The target is 4-carboxymuconolactone decarboxylase from Bacillales.

Target sequence: MMNESIEYCIQEKMREKAPAFAHYSEKILFEEVWRDDTLTLRERSLCTVSVLISLGNTEQLPFHLRLAKQNGIKENEMIALITHMAFYVGWPKAVAALHIAMNDMES

Starting binder: QSRDERIDQMYKLHMAQLAVSFALRGGDLGMTKAELIAELRAVAAELEPNDREIIEGLIERVERAQ

This is the structural model for those sequences.
């Protein structure tokens, strides 16, 4: 219970600033979509990472690479994914993703 | 941990990521940089050890920002 923690401030501010977005994130994305076991957590993380690589979203990619690791994606599997994606999304986006993945593995 | 507990932790990480992204783009969370970092550390304390590394990455982003 976080009744006196500054931690409430982060959660409460996000709900205040974007109430519908916060509500759908909690009640639909995490309570329904991620909990739907038609795809595993691992498979859903692979999908999310693949989309970020395709968009060239290097700002969000490190967070999702680390989350995918915690959902069971091994380092060699992530490299294989990036290698595969290079032939579909183009070499520059794949190289950017590879550099990020290699730096996270070194850390 | 259970699948449900994993998803609950993922939600906490998602909210922390949103807060950091909002603040780094000039949004006003009503807290200083030091307060935001302290709050991120408090979130990390609620997480399984393996997930704390993810929060450390967010802290590093906040520390590098002007």
């Amino acid at each position: 219970m976080m009744n006196e923690s500054i931690e409430y401030c982060i959660q409460e501010k996000m709900r205040e600033k974007a109430p519908a977005f916060a509500h759908y994130s909690e009640k639909i994305l995490f309570e329904e979509v991620w909990r739907d076991d038609t795809l595993t957590l691992r498979e859903r993380s692979l999908c999310t990472v693949s989309v970020l690589i395709s968009l060239g979203n290097t700002e969000q990619l490190p967070f999702h690479l680390r989350l995918a690791k915690q959902n069971g994606i091994k380092e060699n599997e992530m490299i294989a994914l990036i290698t595969h994606m290079a032939f579909y999304v183009g070499w520059p986006k794949a190289v950017a993703a590879l550099h990020i993945a290699m730096n996270d593995m070194e850390s | 941990q259970s699948r449900d507990e994993r998803i609950d932790q993922m939600y906490k990480l998602h909210m922390a990521q949103l807060a950091v992204s909002f603040a780094l783009r000039g949004g006003d969370l009503g807290m200083t940089k030091a307060e935001l970092i302290a709050e991120l550390r408090a979130v990390a304390a609620e997480l399984e050890p393996n997930d704390r590394e993810i929060i450390e990455g967010l802290i590093e982003r906040v520390e590098r920002a002007q």

All structures and outcomes here are computed by a prediction model, not measured, so real binding may differ.

The first step changes the binder from Y to F at position 11 and Q to E at 17, both in helix 1. Y11 rests on target E26 and F30, while Q17 hydrogen-bonds to target Q60 and touches F63. The pair is predicted to bind better and becomes the incumbent. Both new residues keep those contacts, E17 also packs against Q60, and binder L58 reaches F63. A snugger fit there may explain the gain.

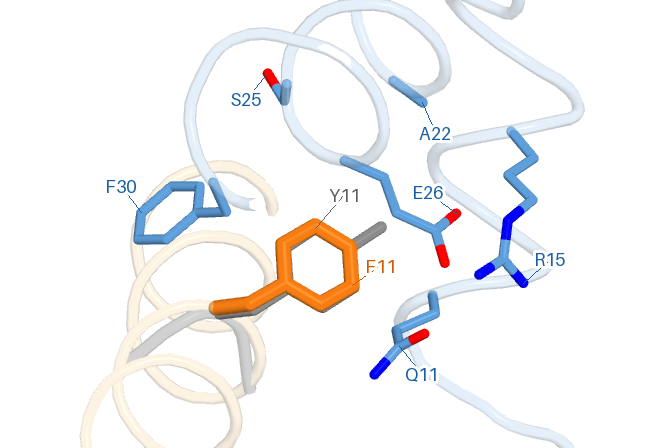
Y to F at position 11 near target E26 and F30, with the old side chain gray, the new one orange and target residues blue. Throughout, dashed lines are the polar contacts of just the one model drawn; only those that persist from model to model count as bonds in the text.

Next come R to K at position 6 and I to K at 7. R6 touches target L41 and hydrogen-bonds to N71; I7 sits among target F30, W34, R35 and L41. Predicted binding is far worse. K6 has no stable partner, K7 only grazes the surface, and binder R3 loses its hydrogen bonds to the target backbone. Lysine's charge probably suits the largely hydrophobic site poorly, though either change could be responsible.

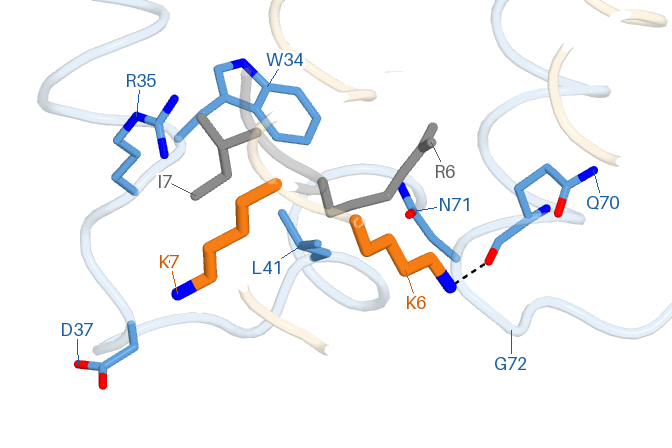
R to K at position 6 and I to K at 7, near target W34, L41 and N71.

Step three tries F to V at position 22, in helix 1, and E to L at 39, in helix 2. F22 lies against target K17, and E39 against target I10. This variant is predicted to bind worse. L39 still meets I10, but V22 merely brushes target M14, suggesting that valine is too short to replace the ring.

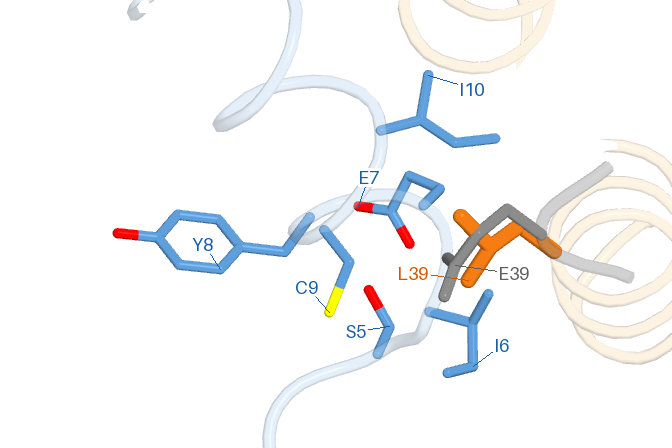
E to L at position 39, near target I6, C9 and I10.

Step four combines R to H at position 3 with E to D at 35. R3 hydrogen-bonds to the backbone of target loop residues W34, R35 and D36, whereas E35 has no regular partner. The model expects worse binding. H3 touches target R35 and L41 without those bonds, and D35 remains unengaged. Histidine likely lacks the reach and the multiple donors that let arginine grip the loop.

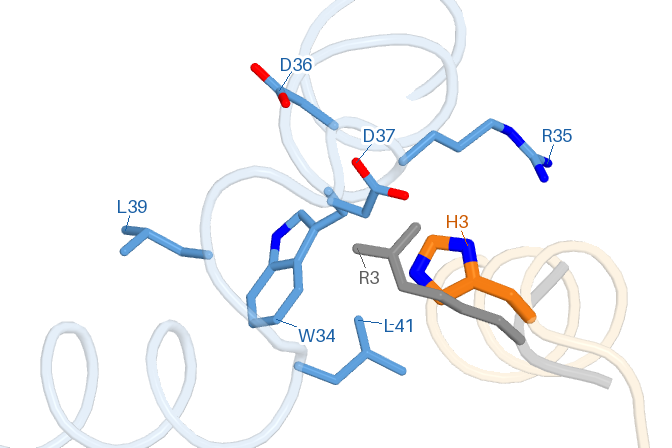
R to H at position 3, beside target W34, R35 and D36.

Four changes follow: L to H at position 13, L to N at 29, E to W at 39 and I to M at 54. L13 touches target F63, loop residue L29 skims target K13, M14 and K17, E39 meets target I10, and I54 in helix 3 covers target F63, R66 and L67. The result is predicted to bind far worse. The model cannot place it reliably, so no contacts explain the drop.

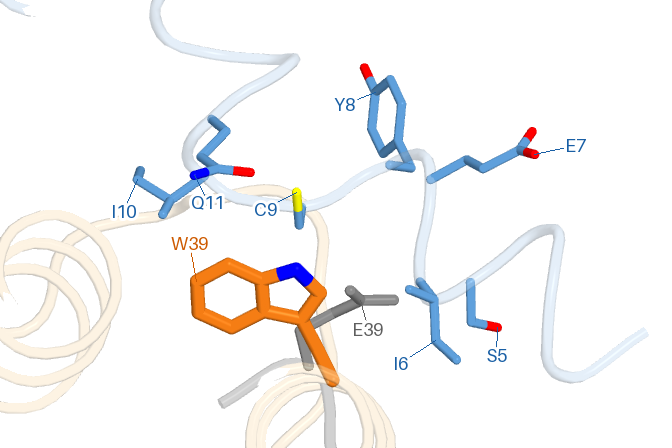
E to W at position 39, near target I6, C9 and I10.

Step six makes R to E at position 6 and A to L at 19. R6 engages target L41 and N71, and A19 sits against target M14. Binding is expected to be far worse. E6 keeps L41 but drops the N71 hydrogen bond, while L19 spreads over target I10, K13 and M14. The lost bond, the reversed charge or crowding by leucine could each contribute.

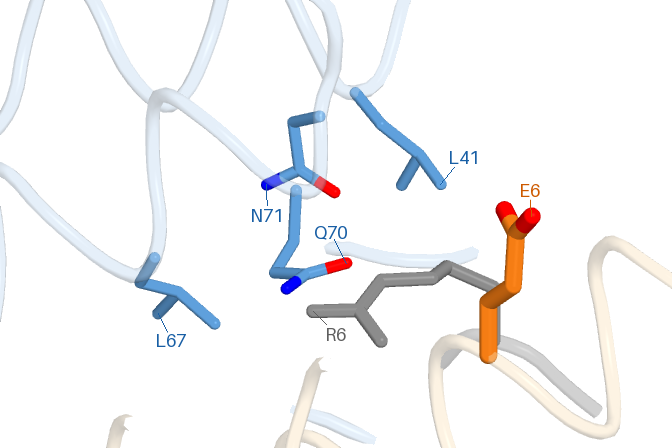
R to E at position 6, near target L41, Q70 and N71.

Then come M to H at position 15 and L to A at 29. M15 nestles against target Q11, M14 and A22; L29 lightly contacts target K13, M14 and K17. The prediction is for worse binding. H15 keeps M14 and hydrogen-bonds to target S25, but binder H14 loses its own bond to S25, and A29 just grazes K13. The design seems to give up packing only to move a hydrogen bond.

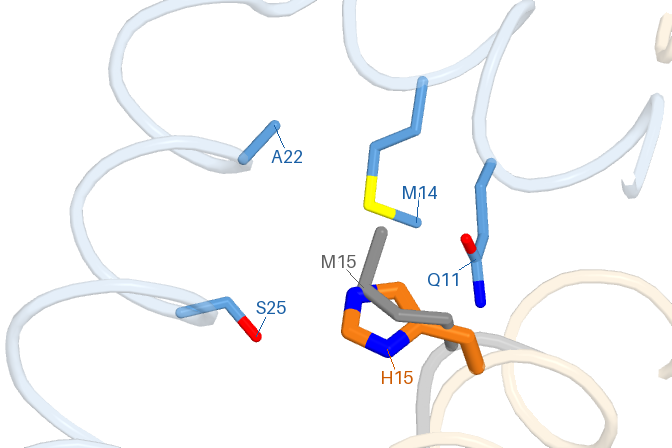
M to H at position 15, among target Q11, M14, A22 and S25.

Step eight changes K to L at position 12, which brushes target Q11, and M to F at 31, a loop position resting on target K13. Predicted binding is about the same, and the incumbent stays. L12 remains peripheral. F31 adds target C9 and I10, but binder F22 leaves target K17, so gains and losses may cancel.

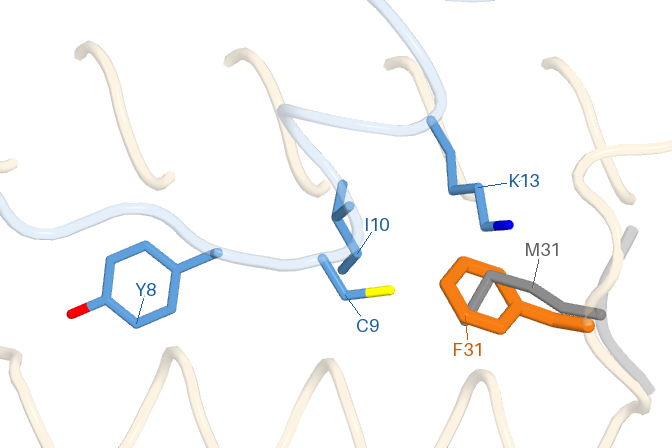
M to F at position 31, near target C9, I10 and K13.

Step nine brings A to V at position 19, S to N at 21, L to Y at 40 and I to Y at 54. On the target, A19 touches M14, S21 hydrogen-bonds to Q60, L40 meets I10, and I54 covers F63, R66 and L67. This set is predicted to bind far worse, and its placement is uncertain. Every replacement is larger, so crowding is plausible, but there are no dependable contacts to check.

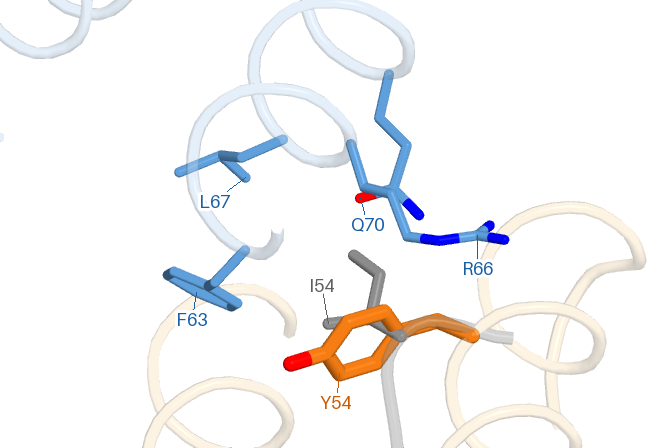
I to Y at position 54, near target F63, R66 and L67.

Step ten makes L to A at position 13, H to W at 14, I to L at 54 and G to P at 57. L13 and I54 share target F63, H14 hydrogen-bonds to target S25 and touches F30, and G57 skims target R66. The combination is predicted to bind better, and all four changes carry forward.

The binder shifts on the target. W14 now contacts target F30, W34, F63 and H64, A13 keeps F63, L54 adds target Q70, and P57 presses on R66. The large indole plausibly suits this aromatic patch, perhaps with alanine making room, but no change is tested alone.

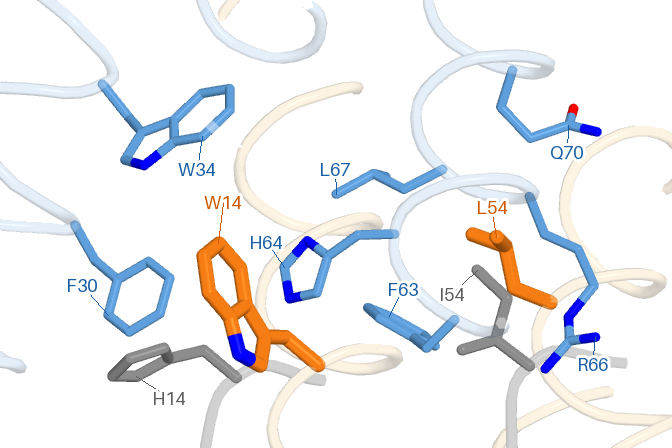
H to W at position 14 and I to L at 54, among target F30, W34, F63 and L67.

The new incumbent receives I to V at position 7, A to V at 16, L to Y at 18 and L to Y at 36. I7 contacts target W34, R35 and L41; A16 grazes target I6, L36 rests on it, and L18 skims target I10 and Q60. Modelled binding is far worse. V7 keeps its partners, but V16 and Y18 find none, and Y36 only brushes I10. Binder R6 and E53 lose their bonds to target Q70, so added bulk may be unseating the helices.

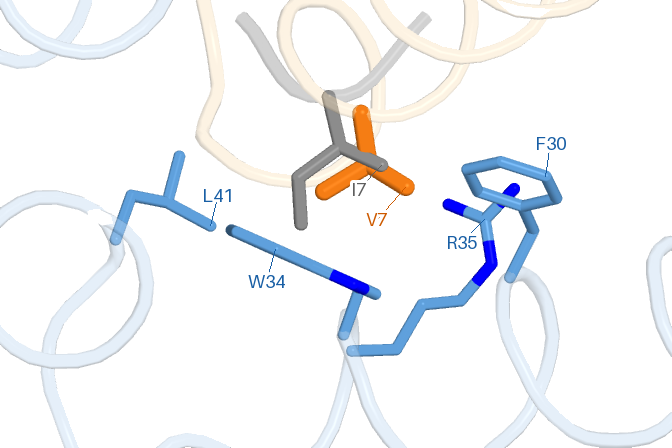
I to V at position 7, near target W34, R35 and L41.

Step twelve pairs S to T at position 21 with E to P at 53, in helix 3. S21 hydrogen-bonds to target Q60; E53 forms a salt bridge with target K69 and a hydrogen bond with Q70. The pair is predicted to bind worse. T21 hardly reaches target E59 and Q60, and P53 grazes target R66. Losing polar contacts at both sites together may be the cost.

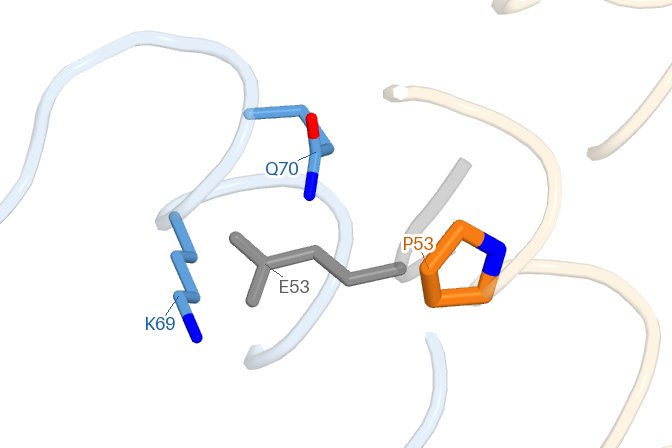
E to P at position 53, beside target K69 and Q70.

Next are W to T at position 14, which fills the target's aromatic patch, and L to Q at 18, which skims target I10 and Q60. The model predicts worse binding. T14 retains target F30 and F63 but loses W34 and H64, and Q18 makes no lasting contact. Less hydrophobic coverage is a reasonable explanation, though the two effects cannot be separated.

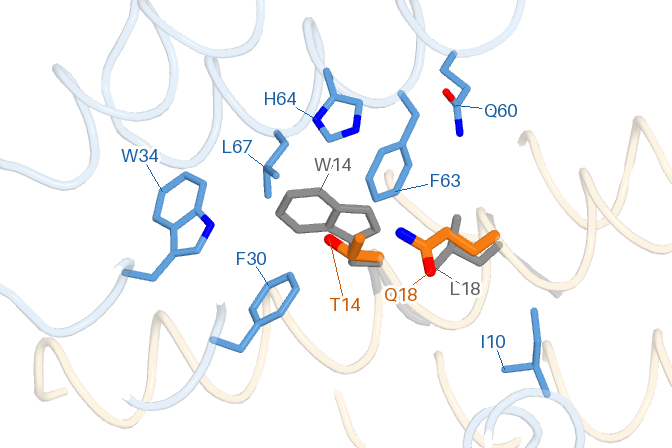
W to T at position 14 and L to Q at 18, near target F30, W34, Q60 and F63.

Step fourteen combines L to V at position 18 with E to P at 53. L18 lightly touches target I10 and Q60, and E53 bonds to target K69 and Q70. This design is predicted to bind better and takes over as incumbent. V18 brushes target M14 and F21, and P53 skims target R66. Binder I7 regains target F30 and binder F11 picks up target S25 and E26, although binder W14 leaves target W34.

Since P53 also appears in step twelve, the difference seems to lie in its companion change. Valine may let helix 1 settle more comfortably.

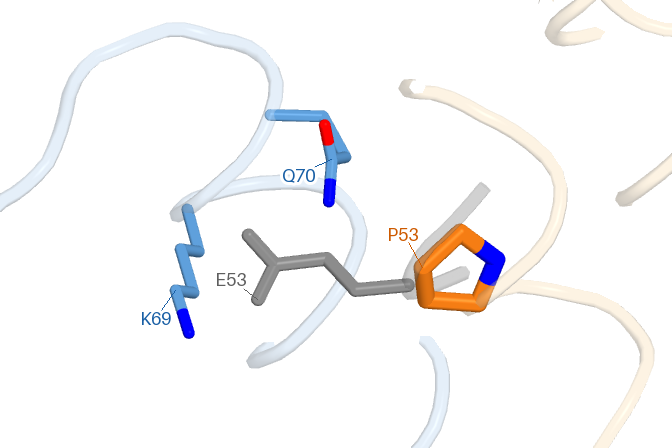
E to P at position 53, beside target K69 and Q70.

Step fifteen tries D to S at position 4, F to Q at 11, E to G at 39 and L to I at 54. D4 salt-bridges target R35, F11 lies on target S25, E26 and F30, E39 covers target I6, C9 and I10, and L54 meets target F63, R66, L67 and Q70. Expected binding is worse. S4 offers R35 only a hydrogen bond, G39 makes scant contact, and I54 misses R66. Binder Q11 gains a hydrogen bond to target Q11, apparently too little to offset the lost salt bridge and packing.

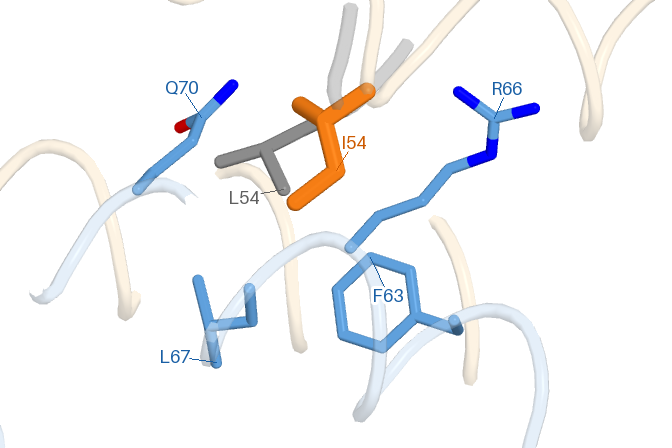
L to I at position 54, near target F63, R66, L67 and Q70.

Step sixteen makes A to H at position 13, L to Q at 29, V to F at 43 and P to T at 53. A13 rests on target F63. The others touch lightly: L29 at target K13, M14 and K17, V43 at target I10, and P53 at target R66. The variant is predicted to bind far worse, with no trustworthy arrangement to inspect. Step five also has H13 and a polar residue at 29, a suggestive overlap that isolates neither.

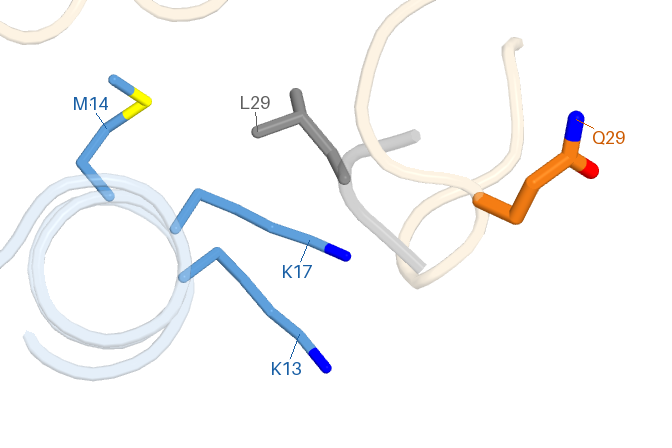
L to Q at position 29, overlaid on the earlier design's pose near target K13, M14 and K17.

Then come D to R at position 8, A to G at 19, P to A at 57 and R to K at 61. D8 and R61 form salt bridges with target R35 and E59 respectively, while A19 touches target M14 and P57 target R66. Computed binding is far worse. Both bridges disappear and G19 makes only faint contact, though A57 keeps R66. Arginine may be repelled by R35, and glycine may loosen helix 1.

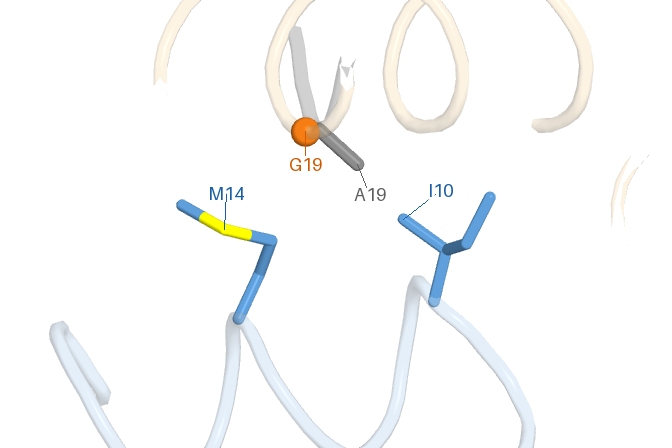
A to G at position 19, near target I10 and M14.

Step eighteen changes S to T at position 21, which hydrogen-bonds to target Q60, and E to G at 39, which covers target I6, C9 and I10. Predicted binding is essentially unchanged, so the incumbent remains. T21 leans on target E59 and G39 sheds most of its contact, while binder M31 and E35 reach target Y8, possibly compensating.

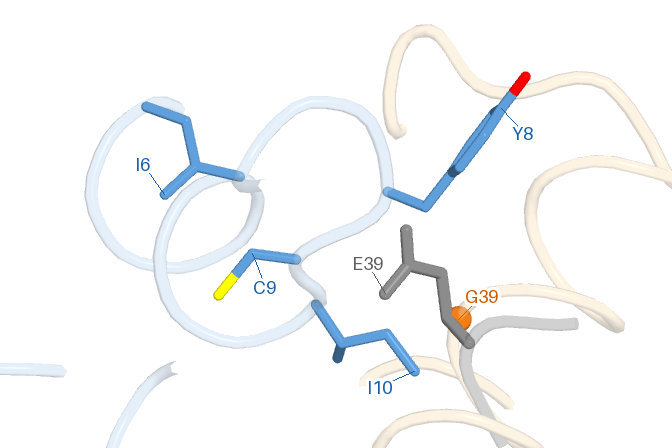
E to G at position 39, near target I6, Y8, C9 and I10.

The best design overall comes from step fourteen. It carries F11, A13, W14, E17, V18, P53, L54 and P57, has a confidently modelled interface, and is predicted to bind far better than the start.

Final binder: QSRDERIDQMFKAWMAEVAVSFALRGGDLGMTKAELIAELRAVAAELEPNDRPLIEPLIERVERAQ

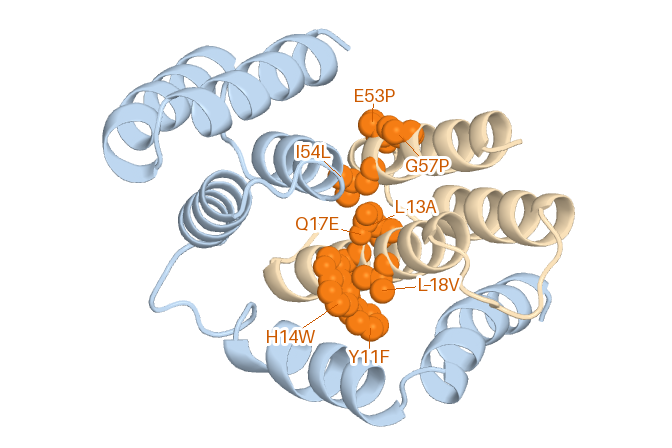
The final complex, with the target pale blue, the binder pale orange and side chains that differ from the start as orange spheres.

The predictions favor a hydrophobic center against target F30, W34, F63 and L67. Binder helix 1 supplies aliphatic I7 and M10, aromatic F11 and W14, and a small A13, while L54 and P57 extend the contact over target R66. Near target M14, the preferred design has a flexible M15 and compact V18 and A19.

Around that center, they favor matched polar groups: binder R3 for the backbone of target W34 and R35, acids at 4 and 8 for target R35, R6 for target Q70 and N71, E17 for target Q60, and arginines at 25 and 61 for target E59. Binder positions 12 and 31 appear more forgiving, and the side-chain bonds at 21 and 53 are not essential.

Because changes always come in groups, the cautions are tentative. The predictions disfavor combinations that put charge at position 7, replace the arginines at 3 or 6, remove the acids facing target R35, shrink W14, or add bulk at 18 and 19.